Researcher: The target is a bacterial DUF2889 domain-containing protein, possibly just one domain of it. Its sequence: MVTFQRTQVVGAEFLDEHTIRFNGIQEDHIYGMEISMKVRIDDGTILQIQGHMKRYTNFVCPQAISVLPKAVGLSLREAEWDKQVMREIGRKGCEHLAEIIIECGRCLDSAILSRDLARALKENPDLRQEEFLNSRKR

The starting nanobody: QVQLQESGGGLVQAGGSLRLSCAASGTTLDIAYYGWYRQAPGKERELVAGINSIGRTNYADSVKSRFTISRDNAKNTVYLQMNSLKPEDTAVYYCAADLENSDEGLYWGQGTQVTVSS

Modelled complex:
């Protein structure tokens, strides 16, 4: 019998050639939280970020939403960016929100790769996906 | 529609300075972020500098210490002060803006030419 479950979901949508929006969700039996952030693809800079706490306890300060603007201008491509997010958002606000931001940020390169693969397949439907991925990854 | 109008480009000698301006109009939304990009002939458009609504800045390594981005929120205007210009800075410079609470991508100006002669 499962006595606890936690789900994290990250979705990504390209708004244009330079901009991607991440929507991240963390849900479990106690907490329900969401992050939406717009990121500049060129250098990984967070342009905008919004959060919503659907369910929380006294351990999760509602004022943690007000800390989210401190992430604006932070680059997801800088060294140790994830530690900086945990320091500025997690420890000063809410670790659950920081975890969602970090998971979204870790998906940036994969989201770009997925878009590039889809474009390559549209141009050459006979392209083997393994060959494409290996040529980019090595 | 949001409109961005660049100005301040021109011809300058190496080692000289220019100040670019970009005024945003056509929206009631605040500007969350401004960026300056540049594109040299035959090259892709590259980010040069950015600034958020509270004044936090970032710069490309190639322009650090020589270029300064700033903004005047009351005028919806962003500036790029370019000092110690080099011939390699020659490009069309574009202003880009990200509107607060917008689901759209970046808005772009028409560009202004900067030419640095040796």
């Amino acid at each position: 019998m499962v006595t606890f479950q936690r789900t994290q979901v990250v979705g990504a949508e390209f708004l244009d050639e330079h901009t991607i929006r991440f929507n991240g969700i963390q849900e479990d039996h106690i907490y329900g939280m969401e992050i939406s952030m717009k990121v500049r693809i060129d250098d990984g800079t967070i342009l905008q970020i919004q959060g919503h706490m659907k369910r929380y306890t006294n351990f999760v300060c509602p004022q943690a939403i007000s800390v989210l603007p401190k992430a604006v201008g932070l680059s997801l491509r800088e060294a140790e960016w994830d530690k900086q997010v945990m320091r500025e958002i997690g420890r000063k606000g809410c670790e659950h929100l920081a975890e969602i931001i970090i998971e979204c940020g870790r998906c940036l390169d994969s989201a770009i790769l997925s878009r590039d693969l889809a474009r390559a397949l549209k141009e050459n439907p006979d392209l083997r996906q393994e060959e494409f991925l290996n040529s980019r990854k090595r | 529609q949001v409109q961005l109008q660049e100005s301040g480009g021109g011809l300058v000698q190496a080692g000289g300075s220019l100040r670019l301006s970009c005024a945003a109009s056509g929206t009631t939304l605040d500007i969350a972020y401004y960026g300056w990009y540049r594109q040299a002939p035959g090259k892709e458009r590259e980010l040069v500098a950015g600034i958020n609504s509270i004044g936090r800045t970032n710069y490309a390594d190639s322009v650090k210490s020589r270029f300064t981005i700033s903004r005047d929120n009351a005028k919806n205007t962003v500036y790029l002060q370019m000092n110690s210009l080099k011939p390699e800075d020659t490009a069309v410079y574009y202003c880009a803006a990200d509107l607060e609470n917008s689901d759209e991508g970046l808005y772009w100006g028409q560009g202004t030419q900067v030419t640095v002669s040796s």

Where does it sit?

Modeller: Against a patch of strands and neighbouring loops, where the target's charged R21, K38 and R40 accompany the hydrophobic L47. Numbering runs sequentially along each chain, without an antibody scheme. All structures and binding effects here come from prediction, not laboratory measurement. Each round changes the incumbent, the best design so far.

Researcher: Is the replacement D98A something I'd regret ordering?

Modeller: Probably; predicted binding gets worse. The binder's D98, in CDR3, forms a salt bridge with the target's K38, hydrogen-bonds to Q48 and rests against L47. Alanine can make neither polar interaction, which may be why no reliable pose emerges.

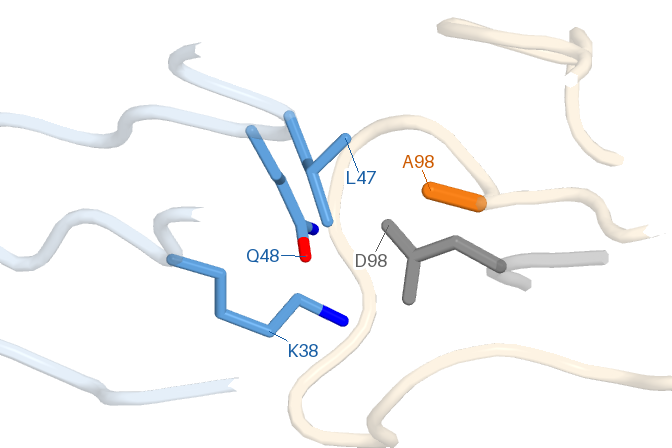
D98A near target K38, L47 and Q48, with the old side chain gray, the new one orange and target residues blue. Here and below, any dashes link polar atoms that lie close in one sampled model; the text counts only contacts that most of the models share.

Researcher: Does Y33F give better affinity than the incumbent has?

Modeller: No, predicted affinity is poorer. This CDR1 tyrosine lies against the target's R40 and L47. Phenylalanine keeps the ring and drops only the hydroxyl, yet the binder's placement becomes uncertain. The contacts don't explain it.

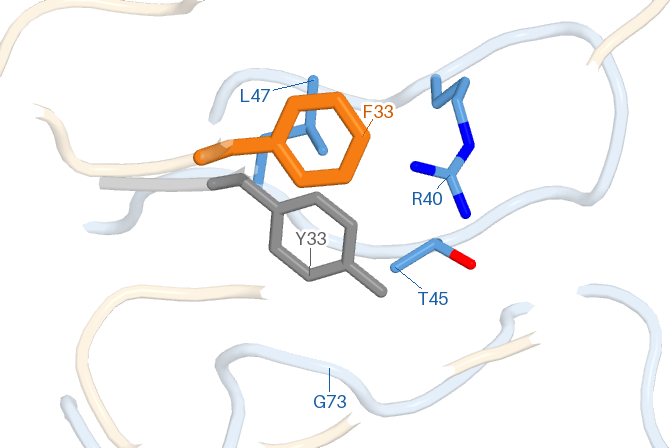
Y33F beside target R40, T45, L47 and G73.

Researcher: How do A32D, R56N and N58R together affect recognition?

Modeller: Predicted recognition suffers. In CDR1, A32 sits against the target's Q48; in CDR2, R56 leans on the target's G73 and N58 hydrogen-bonds to D43. The variant has no dependable pose, and no single replacement can be blamed.

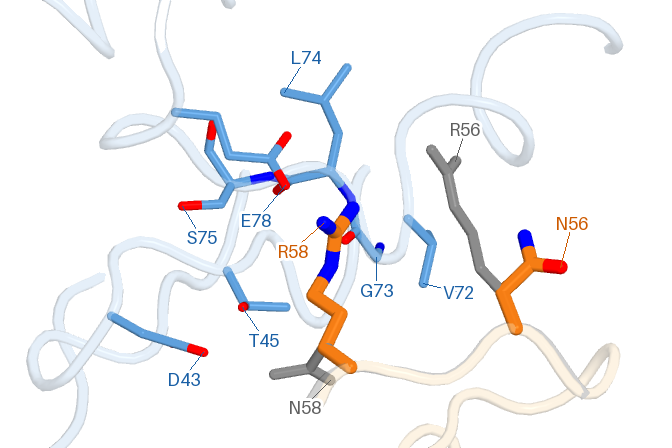
N58R and R56N overlaid on the incumbent's pose, near target D43, G73 and E78.

Researcher: Would R56E hurt the binder's grip?

Modeller: Yes, it is expected to weaken binding. Glutamate shortens the side chain lying on the target's G73 and reverses its charge. Either change might matter, but the complex is too uncertain to say.

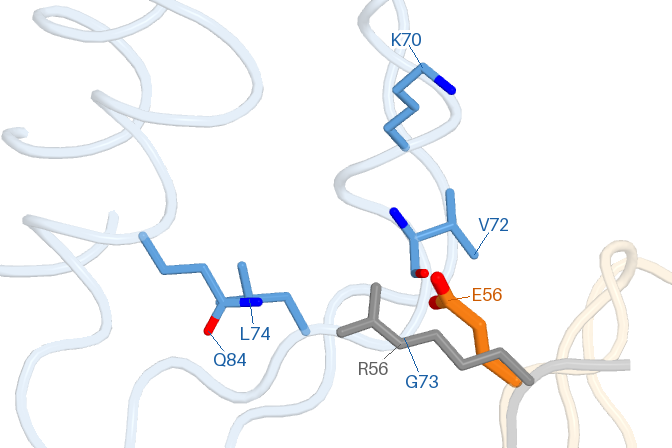
R56E overlaid on the incumbent's pose, near target K70, V72 and G73.

Researcher: Would I regret ordering G105H?

Modeller: Probably; modelled binding gets worse. This CDR3 glycine only grazes the target's L15, D16 and T19. Histidine might crowd them or restrict the loop's backbone, though no trustworthy pose shows which.

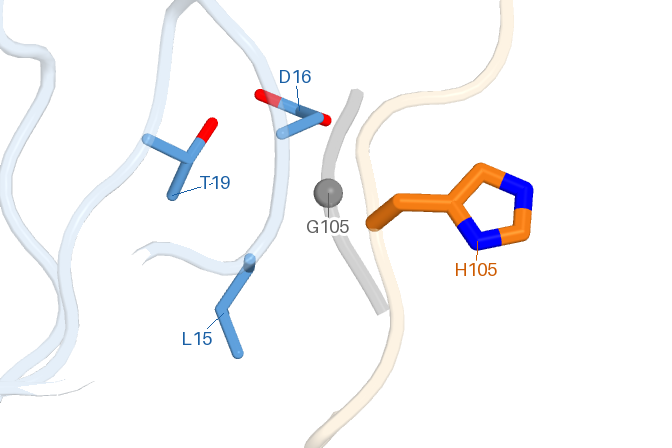
G105H beside target L15, D16 and T19.

Researcher: Does N58K raise affinity?

Modeller: No, computed affinity is poorer. N58 hydrogen-bonds to the target's D43, and although lysine could in principle pair with that acid, no convincing arrangement appears. A plausible charge match isn't enough here, and the starting design remains the incumbent.

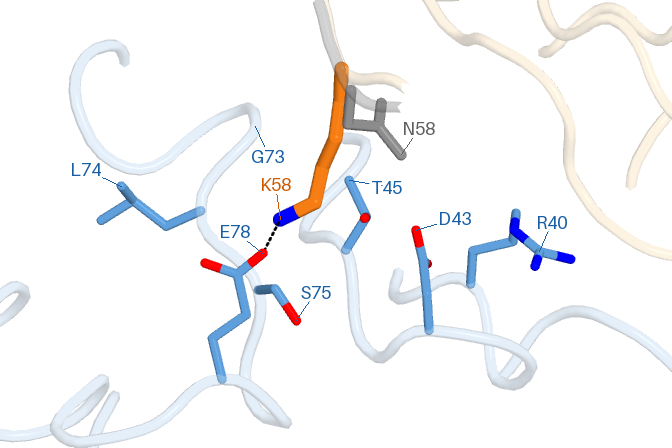
N58K near target R40, D43 and E78.

Researcher: Help me understand what A32N, I54V and E104R together do to recognition.

Modeller: Predicted recognition improves, making this the incumbent. N32 merely brushes the target's L47 and Q48, where alanine packed on Q48. Position 54 in CDR2 has no steady contact before or after, and position 104 in CDR3 keeps its backbone hydrogen bond to the target's K38. These contacts don't explain the gain, so credit stays with the set.

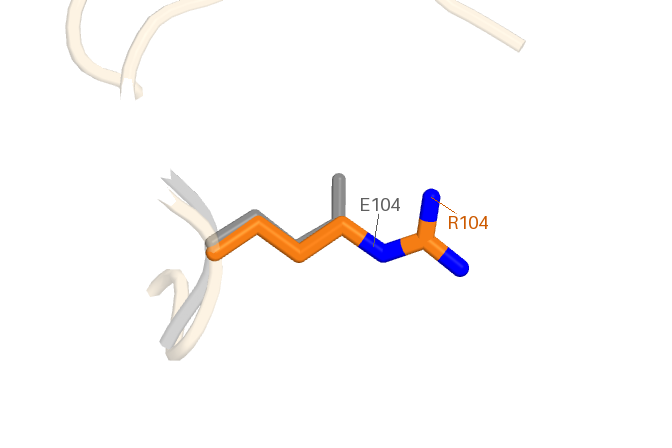
E104R, with no target residue close enough to be drawn.

Researcher: Would Y33K hurt the grip?

Modeller: Yes, predicted binding weakens sharply, with no settled pose. Y33 now hydrogen-bonds to the target's R40 while lying against it and L47. Lysine removes the ring and brings positive charge near that arginine, both plausible penalties.

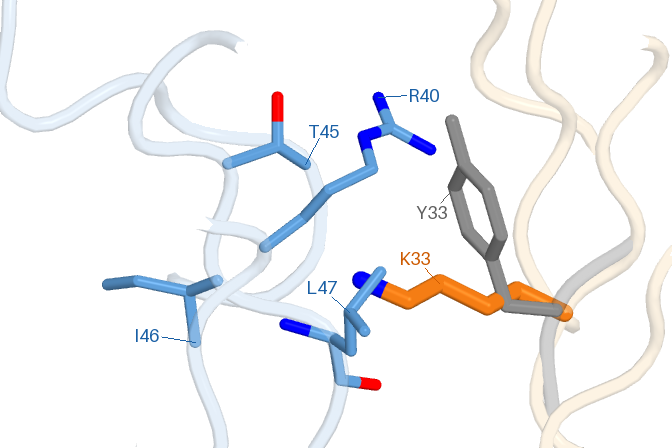
Y33K overlaid on the incumbent's pose, near target R40, T45 and L47.

Researcher: Is D98W an order I'd regret?

Modeller: Probably; predicted binding gets far worse, and the placement is unreliable. Tryptophan offers more surface for the target's L47 but forfeits aspartate's bonds to K38 and Q48. With small and large replacements both failing, the missing carboxylate is the likely cause.

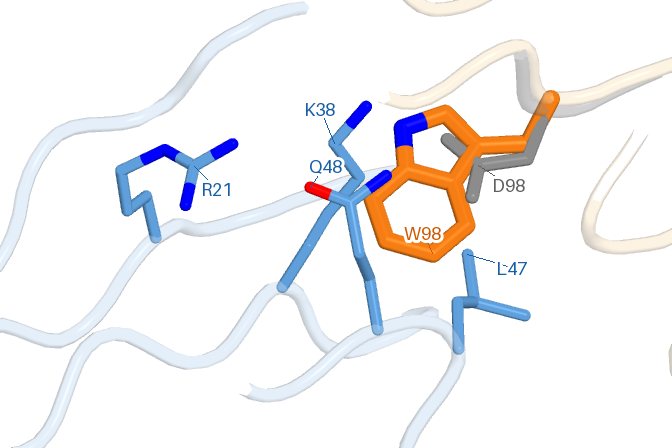
D98W overlaid on the incumbent's pose, near target K38, L47 and Q48.

Researcher: Does Y33F, on this incumbent, give better affinity?

Modeller: Yes, much better predicted affinity, and it is carried forward. Tyrosine's contacts with the target's R40 disappear, and phenylalanine settles against T45, L47, V72 and G73, a largely nonpolar patch that suits a plain ring. The same replacement lost in the starting design, so its benefit apparently depends on something among A32N, I54V and E104R.

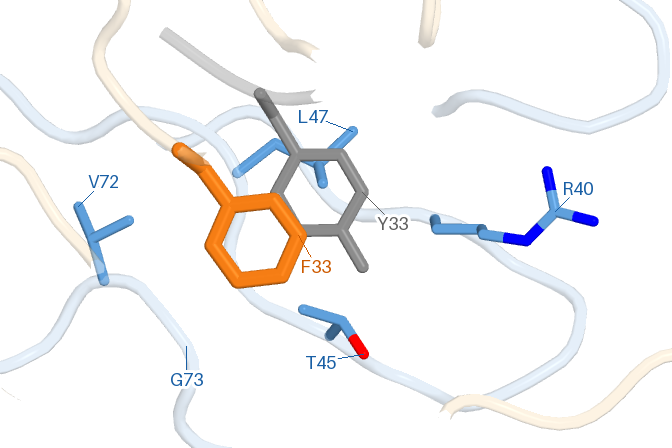
Y33F among target R40, T45, L47, V72 and G73.

Researcher: What does N32I do to recognition?

Modeller: Modelled recognition suffers badly. N32 skims the target's L47, Q48 and V72, whereas isoleucine presses on Q48. A branched, greasy side chain may fit poorly against that polar residue, though the contact alone doesn't account for so large a loss.

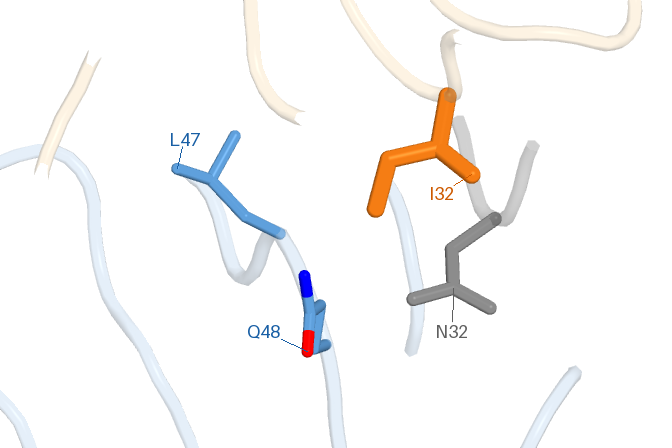
N32I beside target L47 and Q48.

Researcher: Would N32A, F33Y and N58R together hurt the grip?

Modeller: No, predicted binding holds about steady, so the incumbent stays. Alanine, like asparagine, touches the target only lightly, and tyrosine occupies the same patch as phenylalanine. Position 58 trades packing on the target's G73 for a hydrogen bond to T45 and a salt bridge with E78. Gains and losses could be cancelling.

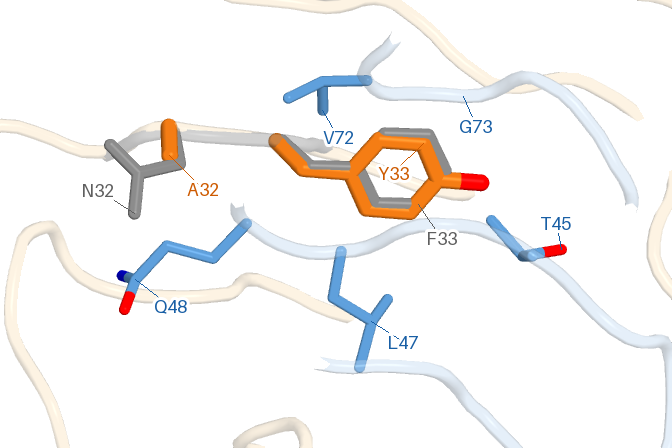
F33Y and N32A near target T45, L47, Q48, V72 and G73.

Researcher: Would I regret ordering D98G?

Modeller: Probably; computed binding gets far worse, without a credible pose. Glycine gives up the salt bridge to the target's K38 and the packing on L47, and may loosen CDR3. The acid seems to matter in this background too.

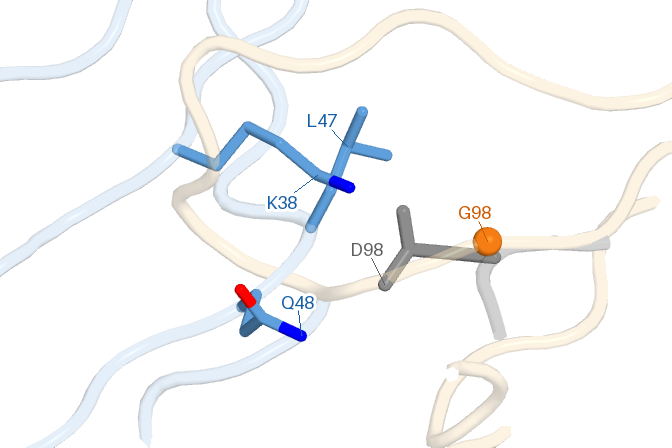
D98G overlaid on the incumbent's pose, near target K38, L47 and Q48.

Researcher: Does N58R alone give better affinity?

Modeller: Yes, predicted affinity is better, and this becomes the incumbent. Asparagine rests on the target's G73, while the longer arginine reaches E78 for a salt bridge, the likely source of the gain. That suggests N32A and F33Y together offset it earlier. Positive residues here appeared in losing variants of the starting design, where N58 faced D43, so context probably matters.

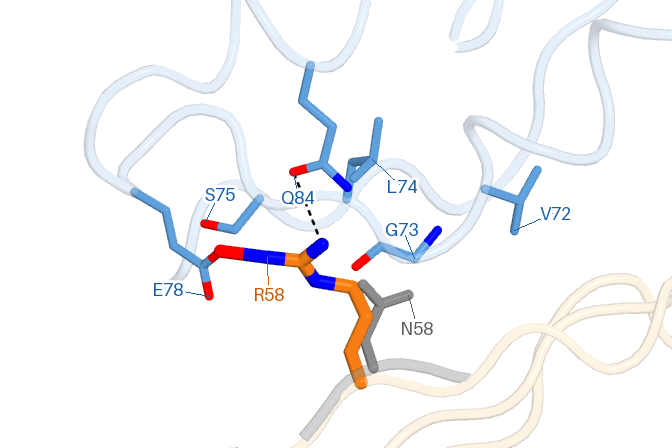
N58R near target G73, S75 and E78.

Researcher: How does R56N affect recognition?

Modeller: Predicted recognition looks essentially the same, so arginine stays. R56 now hydrogen-bonds to the backbone of the target's K70 and forms a salt bridge with E88, while asparagine only brushes K70. Those bonds apparently add little net strength.

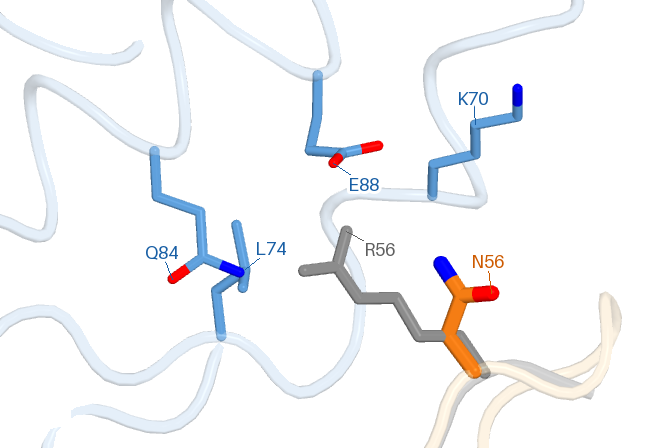
R56N near target K70, Q84 and E88.

Researcher: Would N32F, N52V and D98Y together hurt the grip?

Modeller: Yes, binding is expected to weaken greatly, and no clear pose remains. Phenylalanine adds bulk at lightly touching position 32. Valine cannot make the hydrogen bonds from N52, in CDR2, to the backbone of the target's P69 and V72. Tyrosine removes the charge paired with K38. Any of these could contribute.

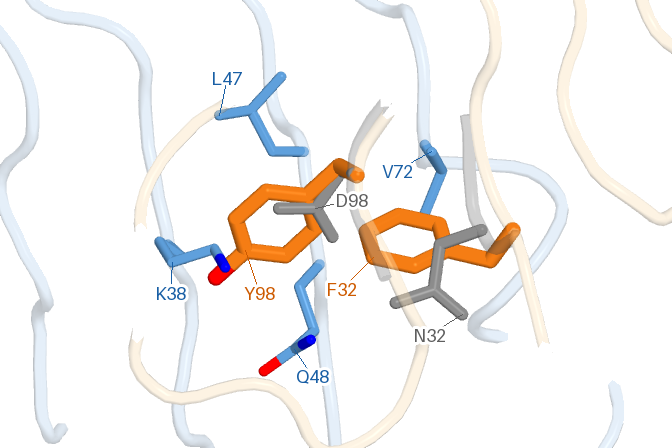
D98Y and N32F overlaid on the incumbent's pose, near target K38, L47, Q48 and V72.

Researcher: On this incumbent, is R56E something I'd regret ordering?

Modeller: Not really; predicted binding is about unchanged, and the incumbent stays. Glutamate loses arginine's bridge to the target's E88 and sits near that like charge, but gains a bridge to K70. With both charges nearby, the effects may balance, a tolerance the starting design lacked.

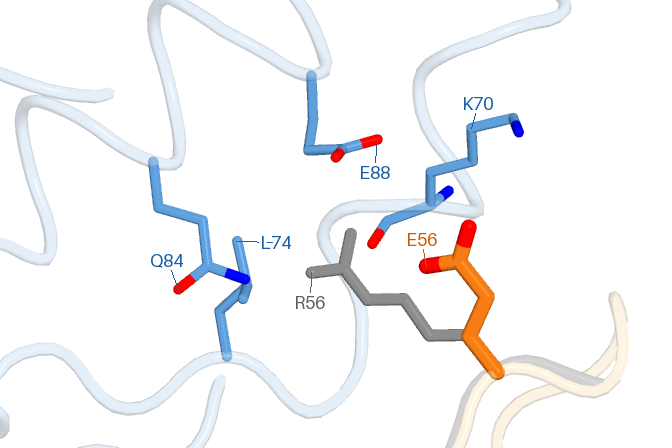
R56E near target K70, Q84 and E88.

Researcher: Do F33L, D98S and L106V together improve affinity?

Modeller: No, predicted affinity is far poorer and the pose doubtful. Leucine removes the ring from the patch around the target's V72, serine loses the salt bridge to K38, and valine shortens a CDR3 side chain lying on R40 and L47. All the original residues touch L47, but their shares of the loss can't be separated.

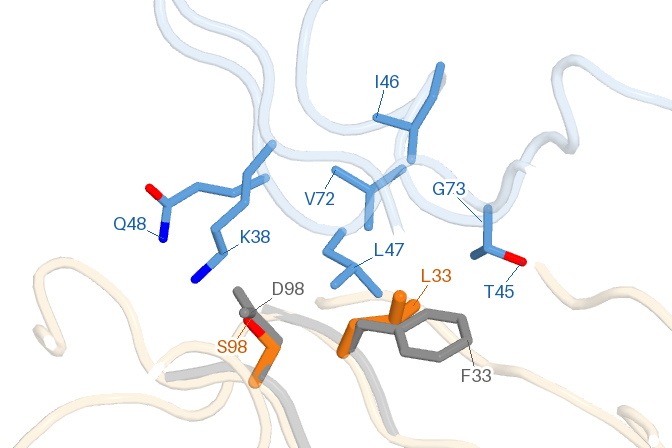
F33L and D98S overlaid on the incumbent's pose, near target K38, L47, Q48 and V72.

Researcher: Which design comes out best overall?

Modeller: The one carrying A32N, Y33F, I54V, N58R and E104R, predicted to bind far better than the start, with a confidently modelled interface: QVQLQESGGGLVQAGGSLRLSCAASGTTLDINFYGWYRQAPGKERELVAGINSVGRTRYADSVKSRFTISRDNAKNTVYLQMNSLKPEDTAVYYCAADLENSDRGLYWGQGTQVTVSS

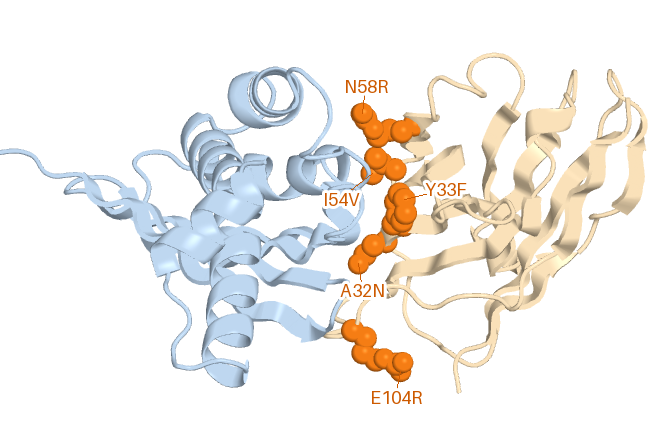
The final complex, target pale blue and binder pale orange, with side chains that differ from the start as orange spheres.

Researcher: So what does this target want from a binder?

Modeller: The predictions favor aspartate at binder position 98, meeting the target's K38 and Q48, and an aromatic ring at 33 over T45, L47, V72 and G73. Once N32, V54 and R104 are present, phenylalanine is preferred there, and arginine at 58 then adds a bridge to the target's E78.

The final model also has the binder's N52 bonding to the target's backbone, D103 pairing with R21, and Y37, L106 and W108 lying against R40, though none is tested alone. Position 56 accepts arginine, asparagine or glutamate in the mature interface.

The predictions argue against losing the acid at 98, lysine at 33 and bulky hydrophobic residues at 32, while histidine at 105 fares poorly in the starting design. They also favor retrying a replacement after the interface changes, since its effect can reverse.